# Variants of a minibinder against a bacterial AAA+ ATPase domain-containing protein

The target was a bacterial AAA+ ATPase domain-containing protein.

Target sequence: MKIENESKSYDKCILKNISLEIDKGIYRVEGENGSGKSTLLQLLAGLETFDSGLKNCVSKDVLYLDTNQLGVIPFTIEENLQLLCDSFQIHLSFEDKEQINTFFDNKIGDNYMTASTGTKFKLGLSLIFAKNWDYIFIDETLSTVDARSIDMIAKRLISMKESSTIIYVSHNLLHQELISKSQRILIEEGRVYEISNK

Starting binder sequence: SFIENFAKQVIKIAKRALETGAEDFEDMKNWIRFTRKNALEEKDRKIADELYDIVDDNIGSNEAVYQKLKDLYKEKFL

The two are predicted to dock like this:
Amino acid sequence: MKIENESKSYDKCILKNISLEIDKGIYRVEGENGSGKSTLLQLLAGLETFDSGLKNCVSKDVLYLDTNQLGVIPFTIEENLQLLCDSFQIHLSFEDKEQINTFFDNKIGDNYMTASTGTKFKLGLSLIFAKNWDYIFIDETLSTVDARSIDMIAKRLISMKESSTIIYVSHNLLHQELISKSQRILIEEGRVYEISNK
Amino acid sequence: SFIENFAKQVIKIAKRALETGAEDFEDMKNWIRFTRKNALEEKDRKIADELYDIVDDNIGSNEAVYQKLKDLYKEKFL
């Protein structure tokens, strides 16, 4: 995707003169709290419009994740996963379903109502294994799960580095391999900078 | 379409909640917010907003939520 000299004013946040050229790969958005990280993700995903009225265009295979719990109590974890997959018209392979069950500590048969809070947050993240997405946007979702879960997600994201565009915000990320393979997008004083690690 | 398939799933959720007596209105609203962020077209996001409003306006009544979701589905997709 390519953005040339765009701006966004949103509540008390102003992003000025945004110019970005984002190819396939993994990108970490960095900046202070309130600098506009979530706003930038929404602009890049086409969920918000720039002040000019431009809306960025992404392909139909898009996954956007935030910190909302995603699941409903009258269903098991596996049934919740099936409801999500049906919405996205995803048919899980045996390998994908087996990997997702491993991600849930072999507990996809458990009732969502009695699952731990950490398990409930994993439901949205599990979709990362469910499809070869063209675009994945992750807004602080990695902050909701433990280090083992982050390691599994990071390995999956890295495996898609050459075929997908992955853009994430995570304030407390400690996974060194994911960080080292992420290009940096820095927000500072309302300006947006691309910083290559290559 | 993505939004039609999602509306079907929200109706399934509302039906199960009605049948079991589960009060799951906040989870249903969160489910719809997720869909809104994963809908690529503005027309689909507007439909997601209508689904959300039905649940939010009828908190406390699984029957009202279920019936109004079915009515919206008929209006938009049938």
């Amino acid at each position: 995707m390519k953005i040339e000299n765009e701006s966004k004013s949103y509540d008390k946040c102003i992003l000025k003169n945004i110019s970005l050229e984002i190819d396939k790969g993994i990108y970490r958005v960095e900046g202070e709290n309130g600098s506009g990280k979530s706003t930038l993700l929404q602009l890049l995903a086409g969920l918000e419009t720039f002040d000019s009225g431009l809306k960025n265009c992404v392909s139909k295979d898009v996954l956007y994740l935030d910190t909302n719990q995603l699941g409903v109590i009258p269903f098991t974890i596996e049934e919740n996963l099936q409801l999500l997959c049906d919405s996205f018209q995803i048919h899980l392979s045996f390998e994908d379903k087996e990997q997702i069950n491993t991600f849930f500590d072999n507990k996809i048969g458990d009732n969502y109502m009695t699952a731990s809070t950490g398990t409930k947050f994993k439901l949205g993240l599990s979709l990362i294994f469910a499809k070869n997405w063209d675009y994945i946007f992750i807004d602080e979702t990695l902050s909701t799960v433990d280090a083992r879960s982050i390691d599994m997600i990071a390995k999956r994201l890295i495996s898609m580095k050459e075929s997908s565009t992955i853009i994430y915000v995570s304030h407390n990320l400690l996974h060194q391999e994911l960080i080292s393979k992420s290009q940096r997008i820095l927000i500072e004083e309302g300006r947006v900078y691309e910083i290559s690690n290559k | 379409s993505f939004i039609e398939n999602f509306a079907k799933q929200v109706i399934k959720i509302a039906k199960r909640a009605l049948e079991t007596g589960a009060e799951d209105f906040e989870d249903m609203k969160n489910w719809i917010r997720f869909t809104r962020k994963n809908a690529l077209e503005e027309k689909d996001r507007k439909i997601a907003d209508e689904l959300y409003d039905i649940v939010d306006d009828n908190i406390g009544s699984n029957e009202a939520v279920y019936q109004k979701l079915k009515d919206l589905y008929k209006e938009k997709f049938l």

All structures and effects on binding were computed, not measured, and are best read as plausible estimates.

## Helix 2 and the following loop

Adding F34G to the starting binder was predicted to tighten binding. Phe34, in binder helix 2, had rested against a hydrophobic patch formed by target Leu63, Leu65, Leu70, Leu84, Phe88 and Leu127, whereas glycine only grazed target Tyr64, Asp66, Asn68 and Leu70. Elsewhere, binder Ala22 reached target Pro74 and binder Arg45 reached target Leu47, while binder Phe6 and Asp24 lost contacts. Giving up so much hydrophobic contact is usually costly, so the ring may have kept the rest of the binder from seating well. This variant replaced the starting design as the reference, meaning the best design so far and the background for further mutations.

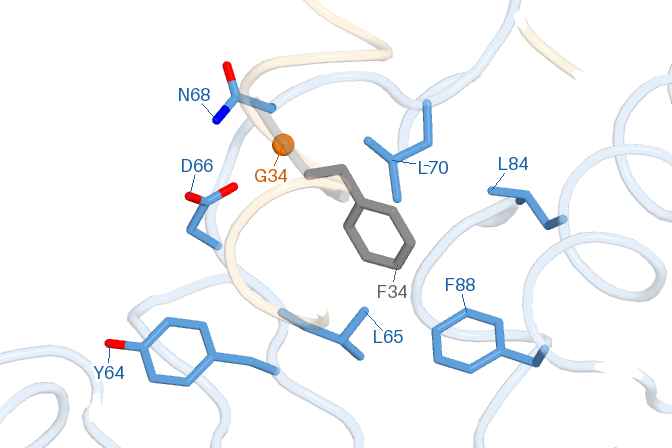
F34G near target Tyr64, Asp66, Leu70, Leu84 and Phe88, with the old side chain in gray, the new residue in orange and target residues in blue. Each close-up shows one of several predicted models, with close polar atoms joined by dashes; the text counts only contacts that most of the models share.

The binder bearing L40D was predicted to bind less well than the reference. Leu40, in the loop after binder helix 2, had lain against target Val62 and formed a hydrogen bond from its backbone to target Lys55. Aspartate kept neither interaction and only brushed target Lys60, and binder Ala22 and Asp24 also lost packing contacts. A short, charged side chain was probably a poor partner for the nonpolar valine. Leu40 was retained.

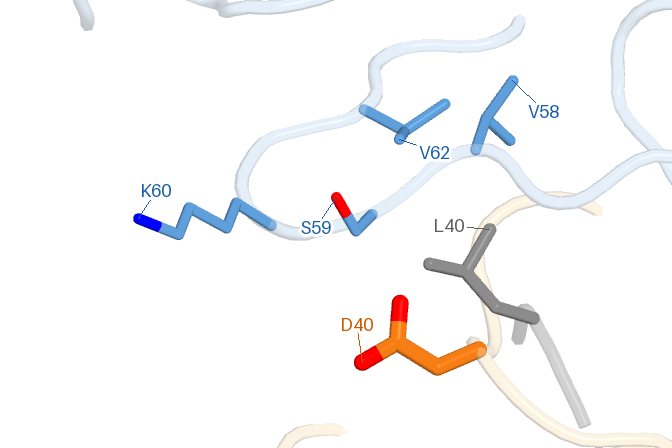
L40D with target Val58, Ser59, Lys60 and Val62.

## The binding faces of helices 1 and 2

The predicted consequence of F6S was stronger binding. In binder helix 1, Phe6 had made only marginal contact with target Ser87, and the much smaller serine formed a hydrogen bond to it. Binder Asp27 gained a hydrogen bond to the backbone of target Ile73 and binder Arg33 met target Asn68, although binder Gln9, Ala22 and Asp24 lost some packing. A small polar group plausibly suited the target hydroxyl better than a largely unused ring. F6S joined F34G in the reference.

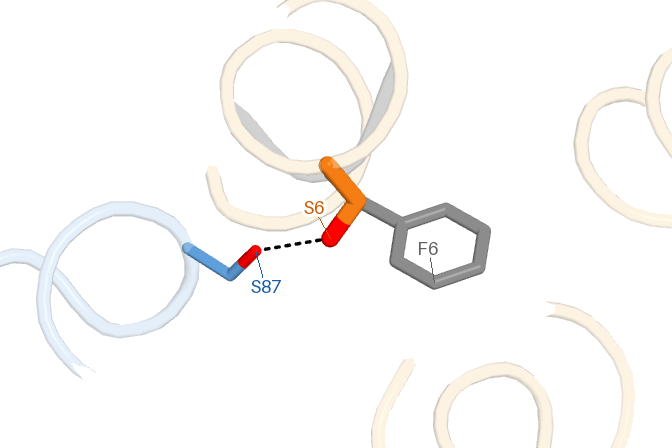
F6S beside target Ser87.

With I13P, the binder was predicted to hold the target far less firmly. Ile13, in binder helix 1, had nestled among target Val72, Phe75 and Leu83, and the proline variant could not be placed reliably on the target. Proline lacks the amide hydrogen needed for helical hydrogen bonding, so it may have distorted the helix as well as removing a hydrophobic anchor. The mutation was not kept.

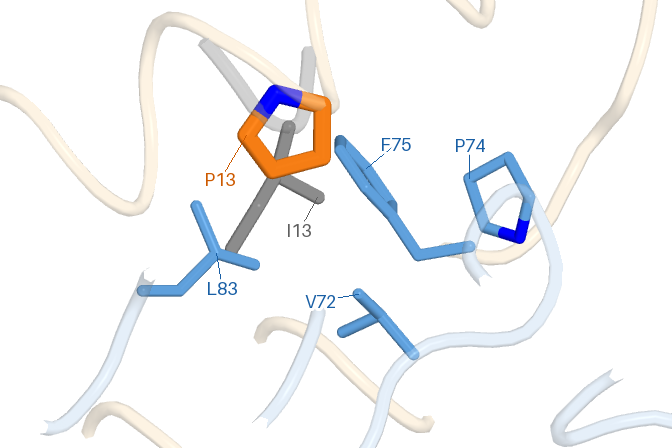
I13P laid onto the reference pose, with target Val72, Pro74, Phe75 and Leu83.

If tested, Q9Y was expected to come out far behind the reference. Gln9, in binder helix 1, had leaned on target Leu83 and Asp86. Tyrosine preserved those contacts and added a hydrogen bond to Asp86, but its neighbours suffered: binder Asn5 left target Gln89, binder Ser6 lost its hydrogen bond to target Ser87, and binder Lys12 left target Leu83. The bulky ring may have displaced this stretch of helix. Gln9 stayed.

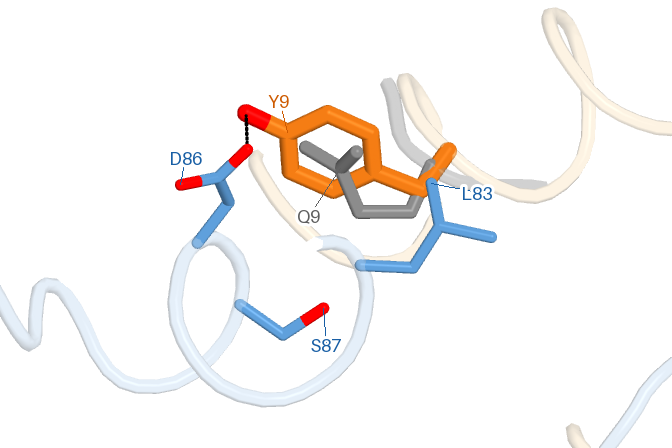
Q9Y with target Leu83, Asp86 and Ser87.

The computed comparison of R33D with the reference was roughly a tie. Arg33, in binder helix 2, had lain against target Asn68, which aspartate scarcely reached. Binder Asp27 lost its hydrogen bond to target Ile73, while binder Asp24 gained contact with target Pro74. Tolerance of a charge reversal suggested that position 33 contributed little, and the reference was unchanged.

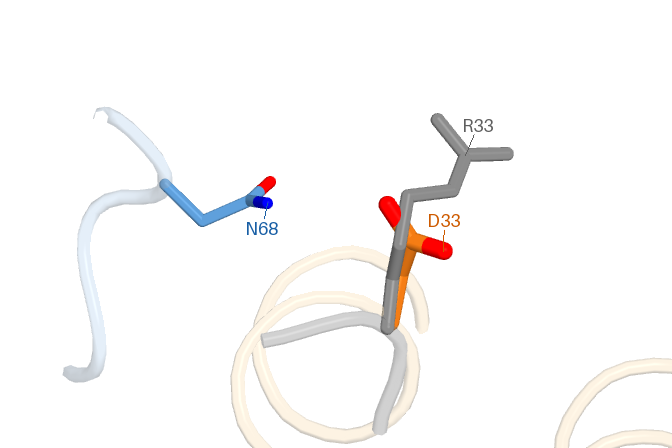
R33D beside target Asn68.

Adding F2V was predicted to make binding much weaker. Phe2, at the start of binder helix 1, had covered target Ser87 and Phe88, but valine only skimmed them. Binder Lys12 also parted from target Leu83, and binder Arg33 from target Asn68. Valine is hydrophobic too, so the site appeared to need the reach or flat surface of the aromatic ring. Phe2 was retained.

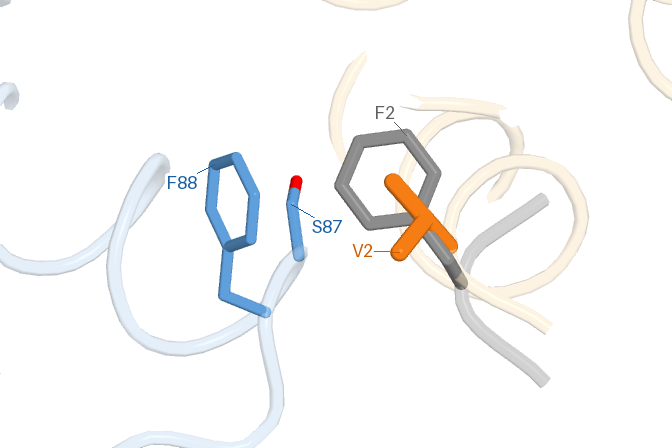
F2V with target Ser87 and Phe88.

The binder bearing I13W and N30R was modelled as binding far worse than the reference. At binder position 13, tryptophan kept contact with target Val72 but exchanged Phe75 and Leu83 for Ile73 and Pro74. In binder helix 2, Arg30 remained at the fringe of target Asn68 and Gln69, much as asparagine had. Binder Asp27, Trp31 and Leu40 gained contacts, while Asn5, Ser6 and Gln9 lost theirs with target Gln89, Ser87 and Asp86, respectively. An oversized residue levering helix 1 away would fit this pattern, although the mutations were not tried separately. Neither was kept.

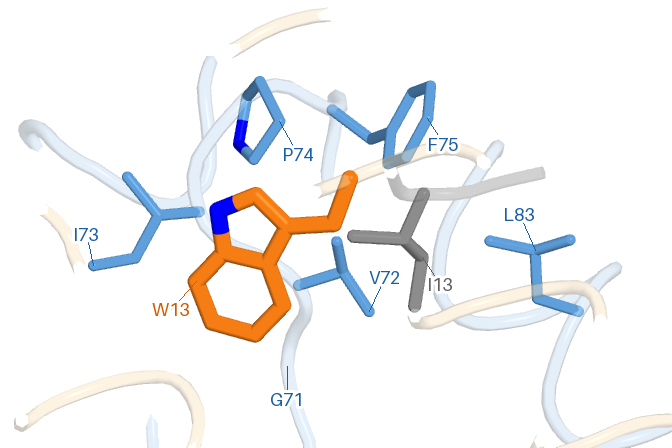
I13W with target Val72, Ile73, Pro74, Phe75 and Leu83.

The computed consequence of Q9K was greatly weakened binding. Like glutamine, lysine lay against target Leu83 and Asp86, and it added a salt bridge to Asp86. As with Q9Y, however, binder Lys12 lost contact with target Leu83. That shared loss may have mattered, though the contacts did not fully explain so large a penalty. In neither variant did a new polar bond to Asp86 bring a net gain, and the reference kept Gln9.

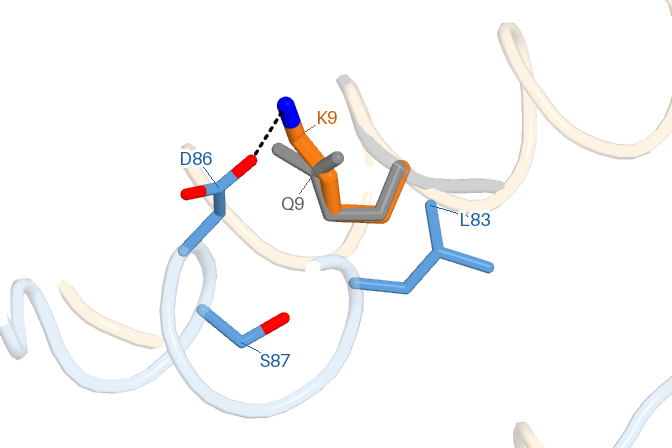
Q9K with target Leu83, Asp86 and Ser87.

## Around the target loop from Val72 to Phe75

With R16I, the binder was predicted to hold the target about as firmly as before. Arg16, in binder helix 1, had rested on target Pro74 and Phe75, with a hydrogen bond to the Pro74 backbone and a salt bridge to target Glu79. Isoleucine kept only the packing, which suggested that the polar interactions added little net benefit, as is common where water competes for them. The reference retained arginine.

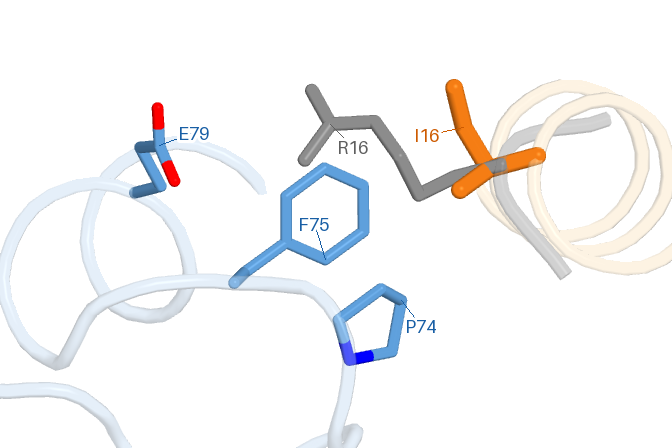
R16I with target Pro74, Phe75 and Glu79.

In a test, D27F was expected to finish about level with the reference. Asp27, in binder helix 2, had contacted target Val72 and hydrogen-bonded to the backbone of target Ile73. Phenylalanine gave up that bond but spread over target Val72, Ile73 and Tyr112, while binder Asp24 took over bonding to the Ile73 backbone. The gains and losses apparently balanced, and the mutation was not carried forward.

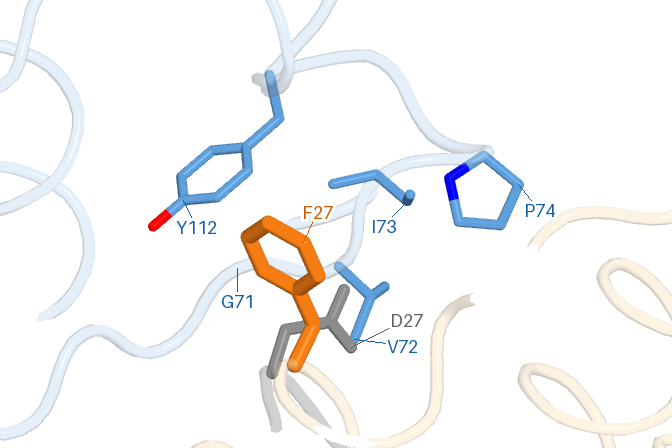
D27F with target Val72, Ile73, Pro74 and Tyr112.

## The start of helix 1 and the middle of helix 2

Comparing F2S plus G34D with the reference gave a large predicted advantage to the reference. No reliable bound arrangement emerged for the variant. Serine removed the binder ring that had covered target Ser87 and Phe88, and aspartate introduced a negative charge where binder Gly34 had sat near the target's acidic Asp66 and nonpolar Leu70. Either change could have been harmful, and both were discarded.

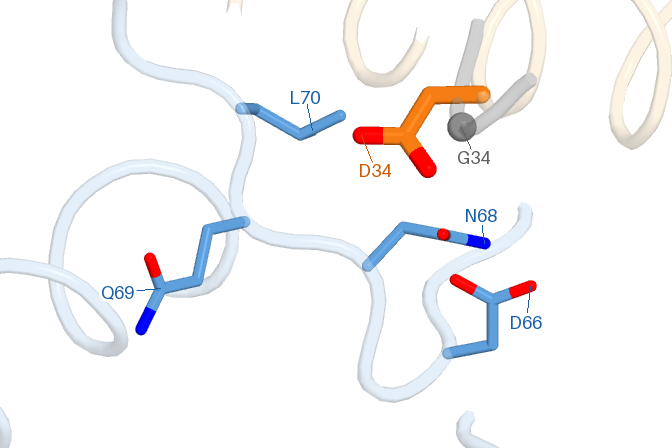
G34D laid onto the reference pose, with target Asp66, Asn68, Gln69 and Leu70.

Adding F2S and S6N together was predicted to weaken binding greatly. Unlike phenylalanine, binder Ser2 hardly reached target Ser87 and missed Phe88, whereas binder Asn6 preserved the hydrogen bond to Ser87. Binder Gln9, Asn30 and Trp31 gained contacts, and Asp27 and Arg33 lost some. Given the F2V result, loss of the ring was the likelier cause, although an effect of S6N could not be excluded. The reference stood.

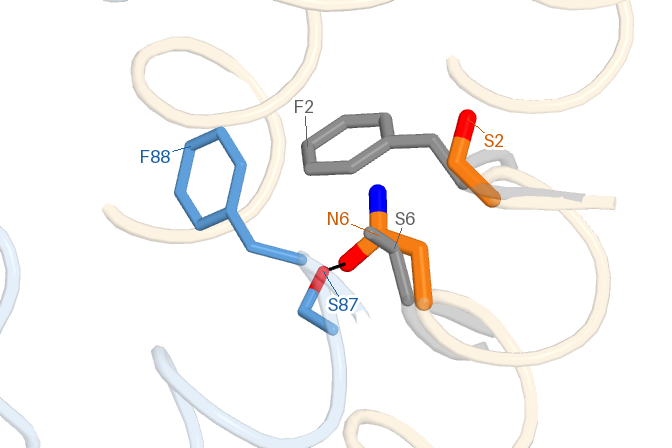
F2S and S6N with target Ser87 and Phe88.

The binder bearing M28V and W31E was predicted to bind far less well than the reference. In binder helix 2, Met28 had only grazed target Val72, while Trp31 had sat against target Leu70, Val72 and Leu84. The variant had no dependable placement on the target. Burying a glutamate against this nonpolar patch would probably be costly, but valine is also a poorer helix former than methionine, and the effects were not separated. Neither mutation was retained.

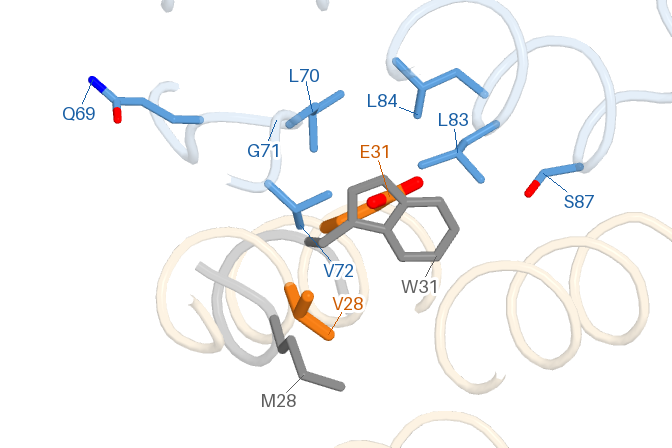
M28V and W31E laid onto the reference pose, with target Leu70, Val72, Leu83 and Leu84.

## The binder loops and neighbouring helical positions

With L40R, the modelled binder held the target about as firmly as the reference did. Arginine maintained leucine's contact with target Val62 and added a hydrogen bond to the backbone of target Ala45. Binder Ala22 and Asp24 reached target Pro74, while binder Asp27 lost its hydrogen bond to target Ile73. Taken with L40D, this suggested that position 40 could carry a charge, at least a positive one, if the side chain had enough aliphatic length to cover Val62. Leu40 remained in the reference.

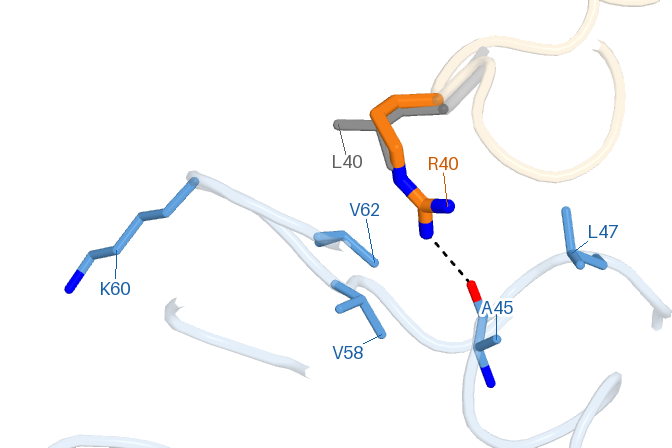
L40R with target Ala45, Leu47, Lys60 and Val62.

If tested, M28S was expected to come out roughly even with the reference. Serine at binder position 28, like methionine, made only glancing contact with target Val72. Binder Ala22 and Asp24 gained contact with target Pro74, and binder Lys37 with target Gln42, to no clear benefit. The position appeared peripheral, which pointed indirectly to W31E as the main liability in the earlier pair. M28S was not carried forward.

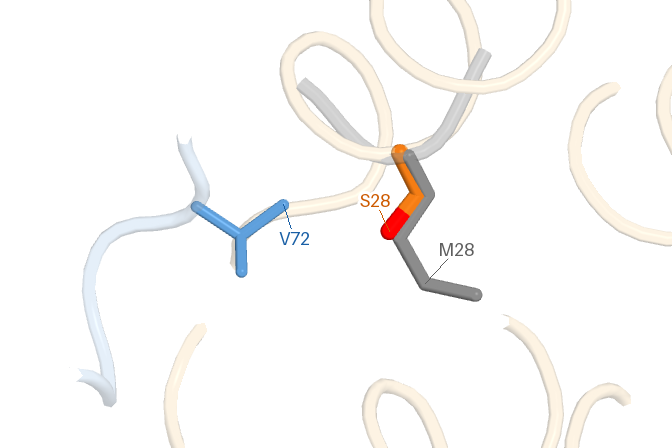
M28S beside target Val72.

For predicted binding, R16K against the reference was essentially a tie. Binder Lys16 stayed against target Pro74 and Phe75 but, despite its charge, reproduced neither arginine's salt bridge to target Glu79 nor its hydrogen bond to the Pro74 backbone. As with R16I, nonpolar contact seemed to be sufficient here. Arg16 was again retained.

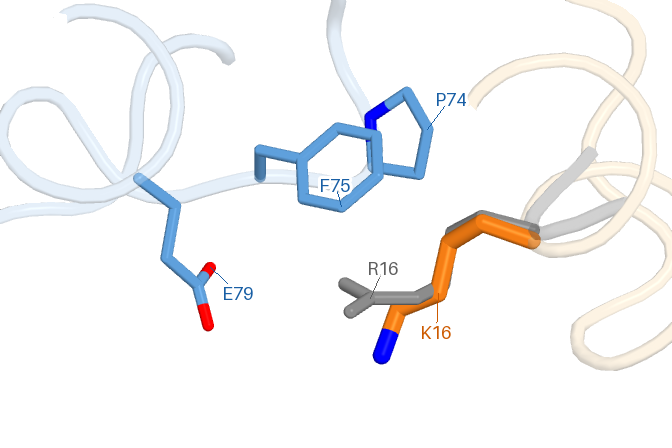
R16K with target Pro74, Phe75 and Glu79.

Adding D24P and W31F was predicted to make binding tighter. In the loop before binder helix 2, Pro24 settled against target Ile73, which aspartate had only brushed. Binder Phe31 kept tryptophan's contacts with target Val72 and Leu84 but not with Leu70. Binder Gln9 regained target Ser87, binder Ala22 regained target Pro74, and the backbone of binder Asn30 hydrogen-bonded to target Asn68. Meanwhile, binder Ser6 and Arg16 lost their hydrogen bonds, and binder Arg33 left Asn68. Proline may have stiffened the loop and the smaller ring may have eased the fit, but neither mutation could be credited alone. Both were carried forward.

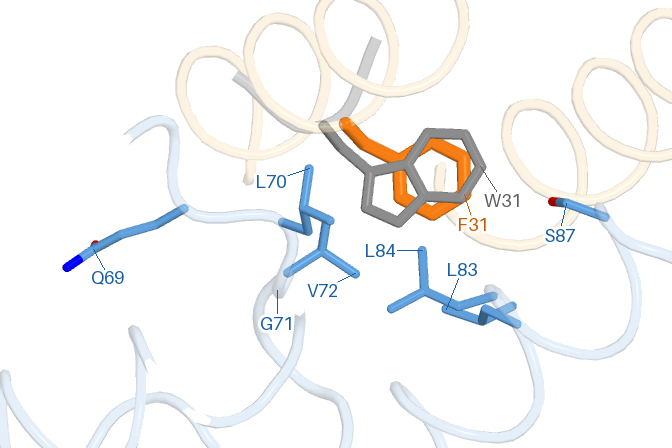
W31F with target Leu70, Val72, Leu83 and Leu84.

## The complete interface

The best design overall carried F6S, D24P, W31F and F34G, and was predicted to bind far better than the starting design, with a confidently modelled interface.

Final binder sequence: SFIENSAKQVIKIAKRALETGAEPFEDMKNFIRGTRKNALEEKDRKIADELYDIVDDNIGSNEAVYQKLKDLYKEKFL

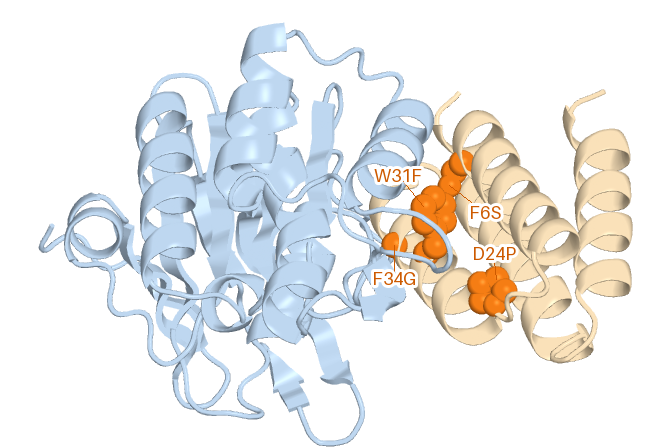
The final complex, with the target in pale blue, the binder in pale orange and the side chains that differ from the start as orange spheres.

The predictions favored hydrophobic anchors of the right size: phenylalanine at binder position 2 against target Ser87 and Phe88, isoleucine at 13 among target Val72, Phe75 and Leu83, and an aromatic residue at 31 against target Val72 and Leu84. Phenylalanine at 31 did best, in combination with proline at 24. Glutamine was preferred at binder position 9, with neighbouring Lys12 resting on target Leu83, while serine at 6 and glycine at 34 each outperformed phenylalanine.

Binder positions 16 and 40 appeared mainly to need enough aliphatic surface to meet the target, at Pro74 and Phe75 for the former and at Val62 for the latter. Binder positions 27, 28 and 33 tolerated the single mutations tried. The final model also retained salt bridges from binder Lys37 to target Asp66 and from binder Glu42 to target Lys55, and a hydrogen bond from binder Asn38 to the backbone of target Tyr64, although no variant probed their importance.

The predictions disfavored a small residue at binder position 2, proline at 13, aspartate at 40, and tyrosine or lysine at 9, even though these last two bonded to target Asp86. Tryptophan at 13 and acidic residues at 31 or 34 were also suspect, but only on the evidence of paired mutations. Overall, the predictions favored side chains that fitted the target's nonpolar patches without crowding them over added bulk or extra polar bonds.